Designing a minibinder against a phosphopantetheine-containing protein

Binding this site posed a mixed chemical problem: its exposed hydrophobic side chains lay among polar and charged groups, which are costly to strip of water unless they find new partners. The target was a phosphopantetheine-containing protein from Cyanophyceae, possibly a single domain of it, and the binder was a helical protein of 87 residues. Every structure and binding effect described here was computed, not measured.

Target sequence: MMLSLEQIQQKSHDVVLEVLPNVTSEELEYDTDLFSIGLDSITAMSLVLTLQETFEVAFETSEISFDNFRTLGNIVELIEKKYTGLSQDAESLSAVN

Starting binder: SEERRERLMRFFEEYLSEEERRIVEEALEEDPDLEDYLFEFVEFVRRNARRYRERLFGGDGPEALAAFIMGFIRMHREYYRRYVRPQ

Structure prediction before any mutation:
Amino acid sequence: MMLSLEQIQQKSHDVVLEVLPNVTSEELEYDTDLFSIGLDSITAMSLVLTLQETFEVAFETSEISFDNFRTLGNIVELIEKKYTGLSQDAESLSAVN
Amino acid sequence: SEERRERLMRFFEEYLSEEERRIVEEALEEDPDLEDYLFEFVEFVRRNARRYRERLFGGDGPEALAAFIMGFIRMHREYYRRYVRPQ
């Protein structure tokens, strides 16, 4: 299923609030540093896993990094890359045959 | 405990590459509290194994756990450098 950018943004926003239940929607802006508002190394990994479940993607080890999960904007960009990569791989496979 | 620590070190020898083990060793030397955090993280994963099994522990449980540990180590190392001992 293809998600719009708006859907990716909204779902990512909701996941962050689930992982950080003491954070309000108003505190969470697109460029807010999540580690500044309560994310730590353990909850960051909970965020990684919850995003994988929500978006049905698997992050490579190199993609699991501080900078990729530092803000909502970083997360949305990473998810978009995963979807673009999945779509391109599928088309490439079809073109070969 | 020391038995649990020894089991973890043996796991690293079996499932981490030489480069990955070097990264872990450097991280442990950099942050004196990391070993305790690592045990806390492993406990978190063990407690939540059913929820995460299909996504991370699919058909390659030990290798998936190793990848997850490496993700945690890399994440913690960057967190430590930026918020605990800034450069």

Each mutant was made from the best design so far, called the working design. Edited positions belong to the binder, and the residues they touch to the target.

1. The first mutant changed F to W at position 68 and G to Y at position 71, both in helix 4. F68 had rested on target L49, while G71 grazed M45 and I64. The mutant was predicted to bind more strongly and became the working design. W68 reached M45, V48, L49 and I64, and Y71 lay against I64 and hydrogen-bonded to T61. The larger side chains probably buried more hydrophobic surface, though neither can take the credit alone.

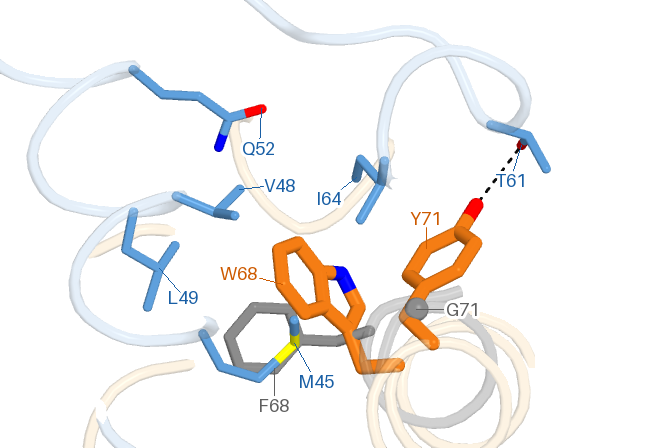
F to W at position 68 and G to Y at position 71 near target M45, V48, L49, T61 and I64, with old side chains gray, new ones orange and target residues blue. In every panel, a dashed line is a polar contact in that particular model; the text counts only contacts that most of the models share.

2. Next came Y to F at position 37, in helix 3, and M to N at position 75, in helix 4. Y37 had only brushed target I42, whereas M75 sat among A44, M45, S65 and F66. The computed verdict was greatly reduced binding. No reliable bound arrangement emerged, but a short polar amide plausibly suited the largely nonpolar surroundings of position 75 poorly.

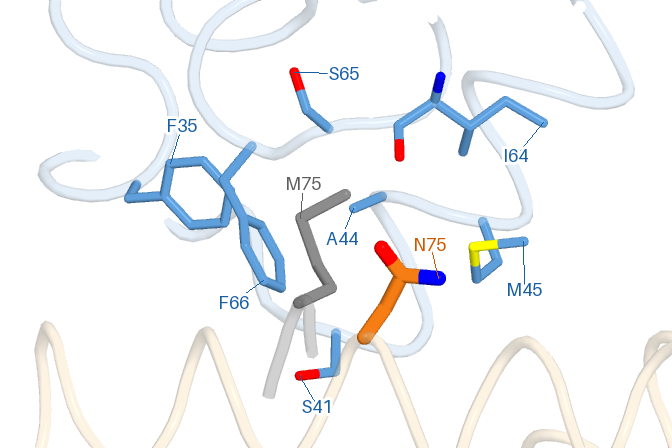
M to N at position 75, with target A44, M45, S65 and F66.

3. This mutant paired F to M at position 57 with R to V at position 82. F57 had skimmed target F59 and T61; R82 leaned on F66 and formed a salt bridge with D67, close to the like charge of target R70. The pair was predicted to be detrimental to binding. M57 made no lasting contact and V82 kept only F66, so the lost salt bridge was a likely cost.

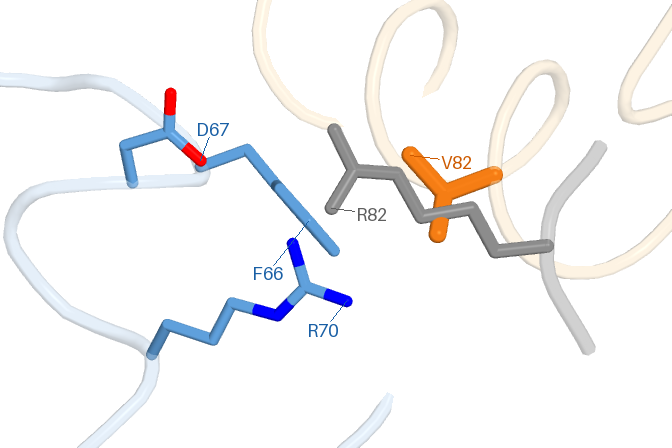
R to V at position 82, with target F66, D67 and R70.

4. The edits were Y to M at position 52 and Y to D at position 83. Y52 had touched target L49 and hydrogen-bonded to E53; Y83, late in helix 4, touched F35 and hydrogen-bonded to D33. Modelled binding moved sharply downward. M52 retained only L49, and D83 turned to F66 and a salt bridge with R70. That new charge pair apparently could not replace the tyrosines' rings and hydrogen bonds.

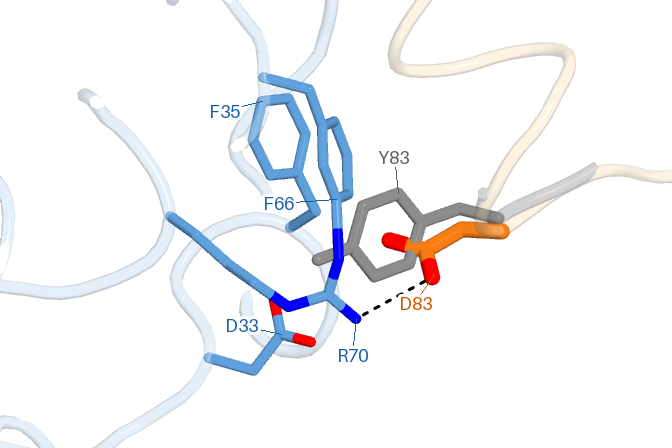
Y to D at position 83, with the old binder overlaid on the new pose beside target D33, F35, F66 and R70.

5. This mutant combined Y to H at position 37, E to V at position 40, E to M at position 78 and Y to F at position 83. Binder E40 and, faintly, Y37 had met target I42; E78 met F66, and Y83 met D33 and F35. It was expected to fall far short of the working design. The binder could not be placed with confidence, so loss of the hydroxyl that bonded to D33 was only one possible cause.

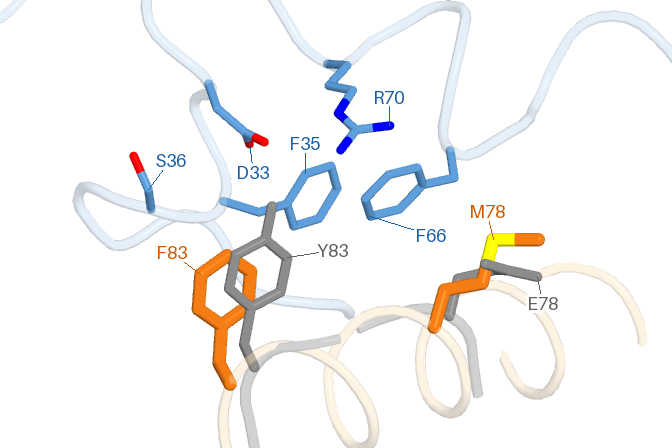
Y to F at position 83 and E to M at position 78, with target D33, F35 and F66.

6. M to L at position 75 came with R to Q at position 82. M75 had contacted target A44, M45, S65 and F66, and R82 had engaged F66 and D67. The prediction was a loss of affinity. L75 kept the same neighbours, while Q82 exchanged the D67 salt bridge for a hydrogen bond to R70. Either the missing charge or leucine's branched shape may have been responsible.

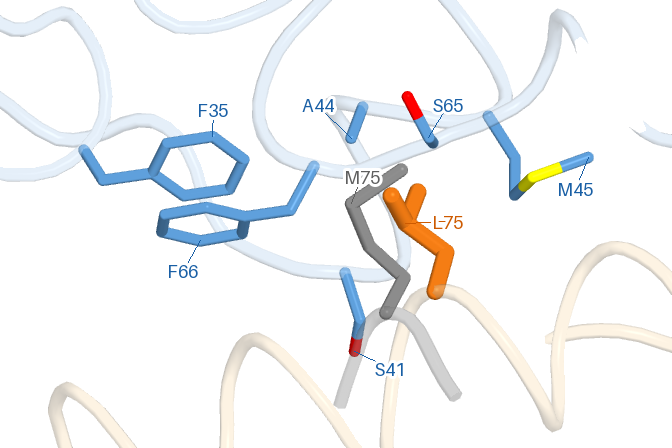
M to L at position 75, with target A44, M45, S65 and F66.

7. Here the edits were E to R at position 54, which had no stable target contact, and Y to N at position 71, which had touched T61 and I64. This mutant was computed to bind more strongly, and both edits were carried forward. R54 also lacked a partner, and N71 kept only I64. The contacts did not explain the gain, although arginine might have complemented the acidic target at a distance.

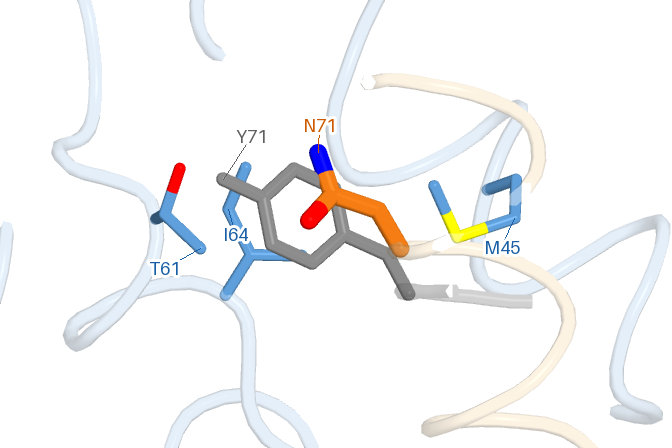
Y to N at position 71, with target M45, T61 and I64.

8. The next mutant carried F to L at position 44, A to P at position 49, Y to F at position 52 and W to F at position 68. Binder A49 had no steady partner, but the three aromatics all met target L49, and Y52 hydrogen-bonded to T50. The predicted verdict was much weaker binding. L44 lost contact, F52 lacked the hydrogen bond, and F68 gave up V48 and I64. Thinner packing probably hurt, and P49, still off the interface, may have strained helix 3.

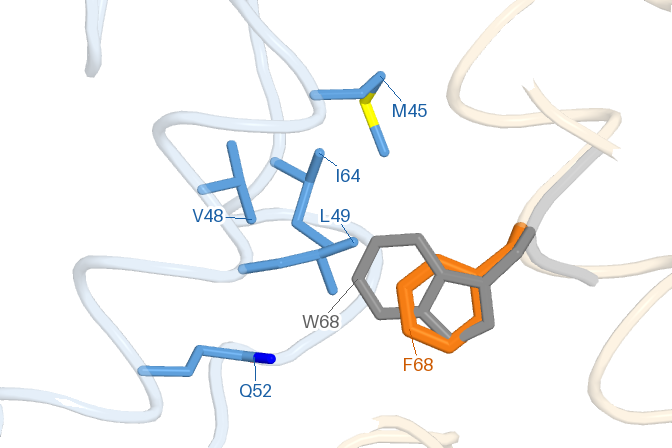
W to F at position 68, with target M45, V48, L49 and I64.

9. R to F at position 55 was joined by N to Y at position 71. R55 by now had no persistent contact, and N71 touched target I64. The edits were predicted to benefit binding and entered the working design. F55 lay across Q52, E53 and E56, and Y71 regained its hydrogen bond to T61. A ring can cover the methylene groups of polar side chains, so F55 may have helped, but its effect was not isolated.

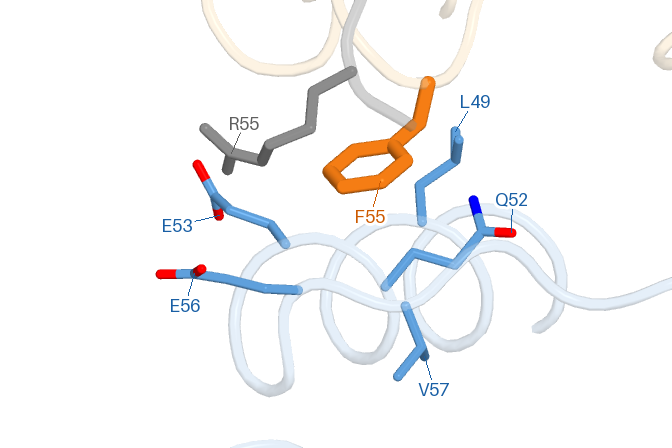
R to F at position 55, with the old binder overlaid on the new pose beside target Q52, E53 and E56.

10. This mutant changed Y to A at position 71 and E to D at position 78. Y71 had engaged target T61 and I64, and E78 had rested on F66. Binding moved downward in the model. A71 kept I64 but lost T61, while D78 still reached F66. The shorter side chains perhaps covered less surface, though mutant 7 had improved despite losing T61.

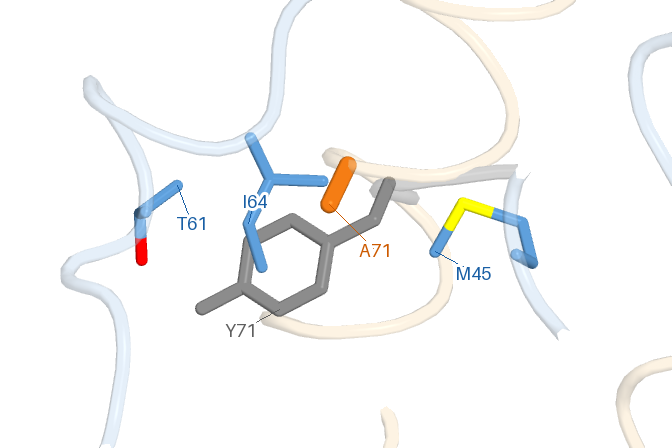
Y to A at position 71, with target M45, T61 and I64.

11. F to G at position 44 accompanied F to M at position 72. F44 had lain against target S46, and F72 against S41, I42 and M45. The mutant was expected to bind far less well than the working design. G44 made no steady contact, and M72 held only M45. Removing both rings likely loosened the packing, and glycine may also have destabilized helix 3.

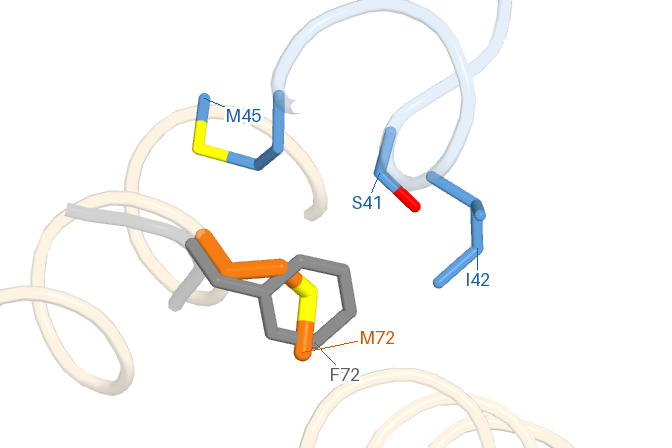
F to M at position 72, with target S41, I42 and M45.

12. The edits were W to F at position 68 and Y to L at position 79. W68 had spanned target M45, V48, L49, Q52 and I64, while Y79 touched F35, D40 and S41. Predicted affinity showed a large loss. L79 kept its partners and added F66, but F68 reached only M45 and L49. As in mutant 8, the smaller ring seemed unable to cover this patch, though the accompanying edit may have contributed.

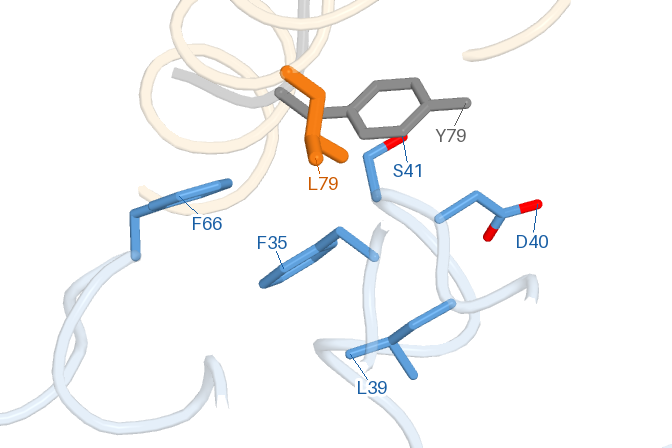
Y to L at position 79, with target F35, D40, S41 and F66.

13. This mutant combined L to F at position 34, Y to R at position 37, R to E at position 50 and E to V at position 78. L34 and R50 had no regular partners, Y37 grazed target I42, and E78 touched F66. It was predicted to bind more strongly and became the working design. The edited positions gained no partners, though binder Y52 added packing against target T50. Valine may have suited the F66 ring better than a carboxylate did, but the contacts left the cause unsettled.

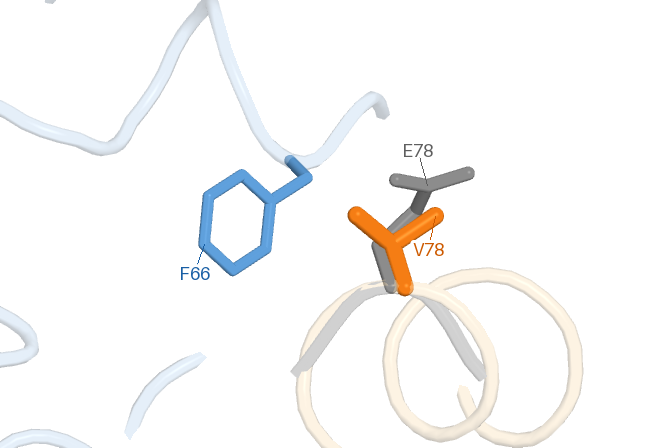
E to V at position 78, with target F66.

14. Y to E at position 15, in helix 1, came with A to V at position 64, in helix 4. Neither old residue had consistently touched the target. The computed verdict was reduced binding. The new residues made no steady contact either, so the interface offered no explanation; an effect on the binder's own fold was possible.

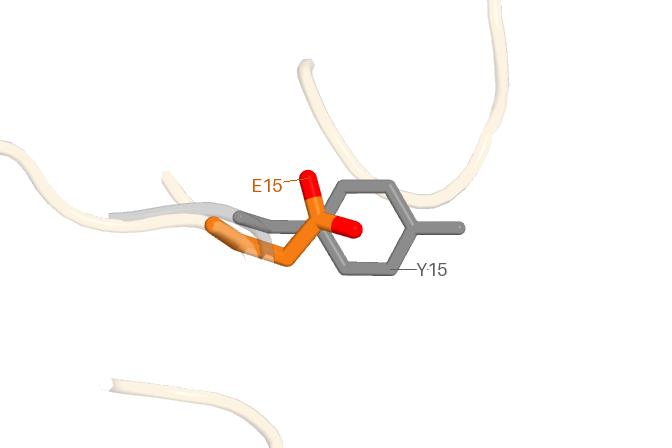
Y to E at position 15, with no target residue near enough to be drawn.

15. Next were F to Y at position 72 and M to Y at position 75. F72 had covered target S41, I42 and M45, and M75 had met A44, M45, S65 and F66. The pair was predicted to be strongly detrimental. Y72 hydrogen-bonded to S41 but left M45, Y75 spread toward F35 and S41, and binder W68 also lost M45. Added bulk and polarity probably disturbed the fit around that target methionine.

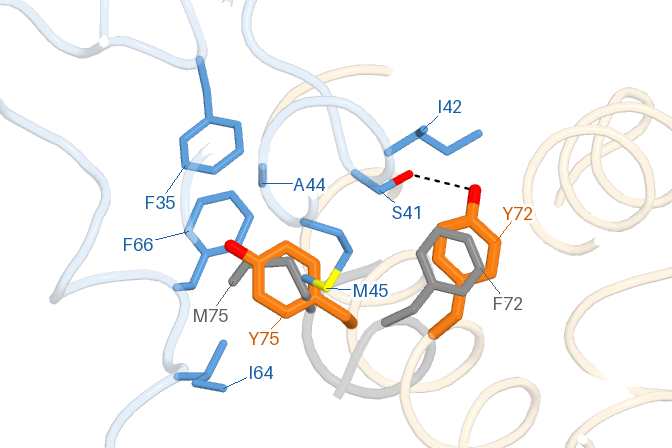
M to Y at position 75 and F to Y at position 72, with target F35, S41, I42, M45 and F66.

16. This mutant changed Y to F at position 71 and Y to H at position 83. The tyrosines had hydrogen-bonded to target T61 and D33, respectively. Modelled binding dropped steeply, and no trustworthy complex was obtained. Since mutant 7 had managed without the T61 bond, position 83 was the likelier cause.

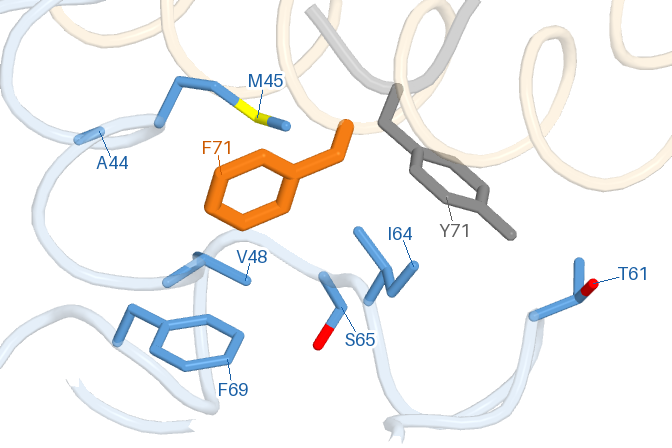
Y to F at position 71, with target M45, T61 and I64.

17. M to Q at position 75 was paired with H to A at position 76. M75 had nestled among target A44, M45, S65 and F66, and H76 had hydrogen-bonded to S41. The mutant was expected to trail the working design by a wide margin. Its placement was too uncertain to read contacts from, but burying an amide and removing the partner of S41 could both have been costly.

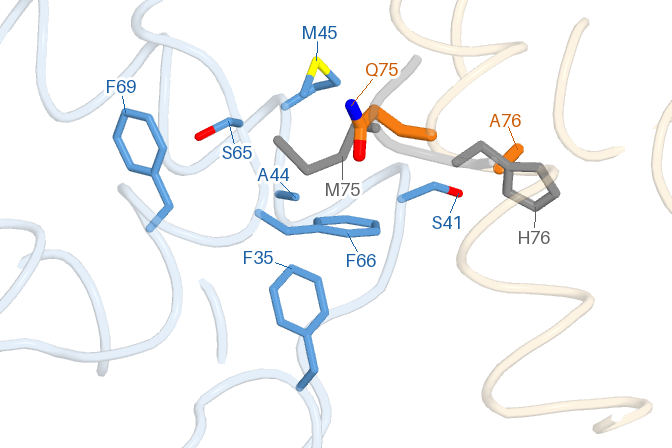
M to Q at position 75 and H to A at position 76, with target S41, A44, M45 and F66.

18. The edits were Y to H at position 79 and Y to D at position 83. Y79 had touched target F35 and D40, and Y83 had engaged D33, F35 and F66. The prediction was a large loss of affinity. H79 kept only F35, which D83 scarcely reached, and a new salt bridge from binder R37 to target D40 did not compensate. Reduced aromatic cover, and perhaps repulsion from target D33, were likely reasons.

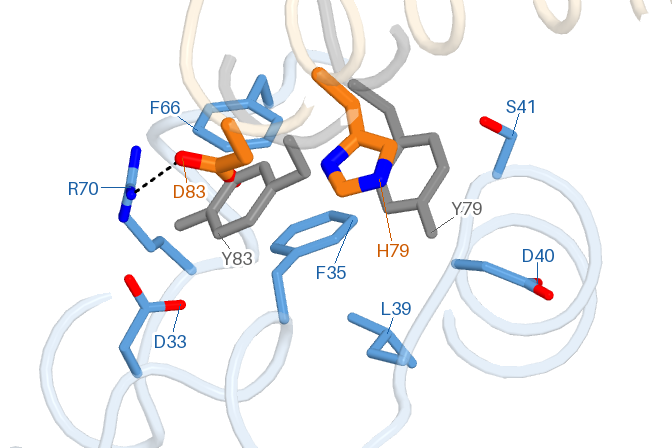
Y to H at position 79 and Y to D at position 83, with target D33, F35, D40 and F66.

The best design overall was mutant 13, predicted to bind far better than the start, with a confidently modelled interface. It differed from the starting binder by F34, R37, E50, R54, F55, W68, Y71 and V78.

Final binder: SEERRERLMRFFEEYLSEEERRIVEEALEEDPDFEDRLFEFVEFVRRNAERYRRFLFGGDGPEALAAWIMYFIRMHRVYYRRYVRPQ

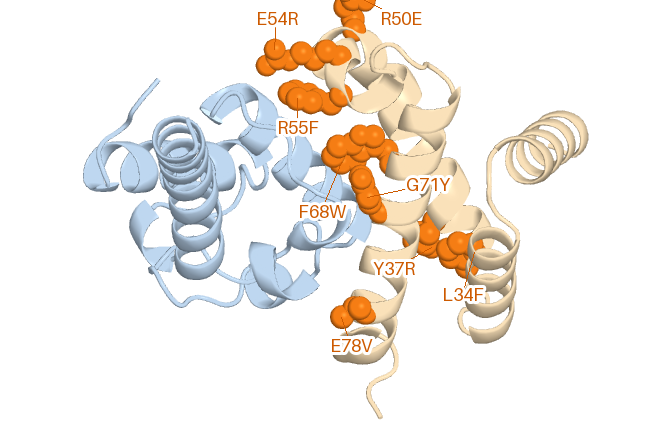
The whole final complex, with the target pale blue, the binder pale orange and side chains that differ from the start as orange spheres.

The predictions favored a broad, largely aromatic face on binder helices 3 and 4, although edits always came in groups, so each preference is an inference. At the centre, they favored W68 across target M45, V48, L49 and I64, F72 over I42 and M45, and flexible, nonpolar M75 beside A44 and F66. Binder F44, Y52 and F55 added rings around target L49, while position 71 appeared more tolerant, with tyrosine and asparagine each present in improved designs.

Toward the end of helix 4, the favored design laid V78, Y79 and Y83 over the target's F35 and F66 patch, and matched polar groups: binder H76 with target S41, R82 with D67, and Y83 with D33. The predictions argued against smaller side chains at positions 44 and 68, amides or a bulky ring at 75, replacing R82 or Y83, and putting proline or glycine within helix 3.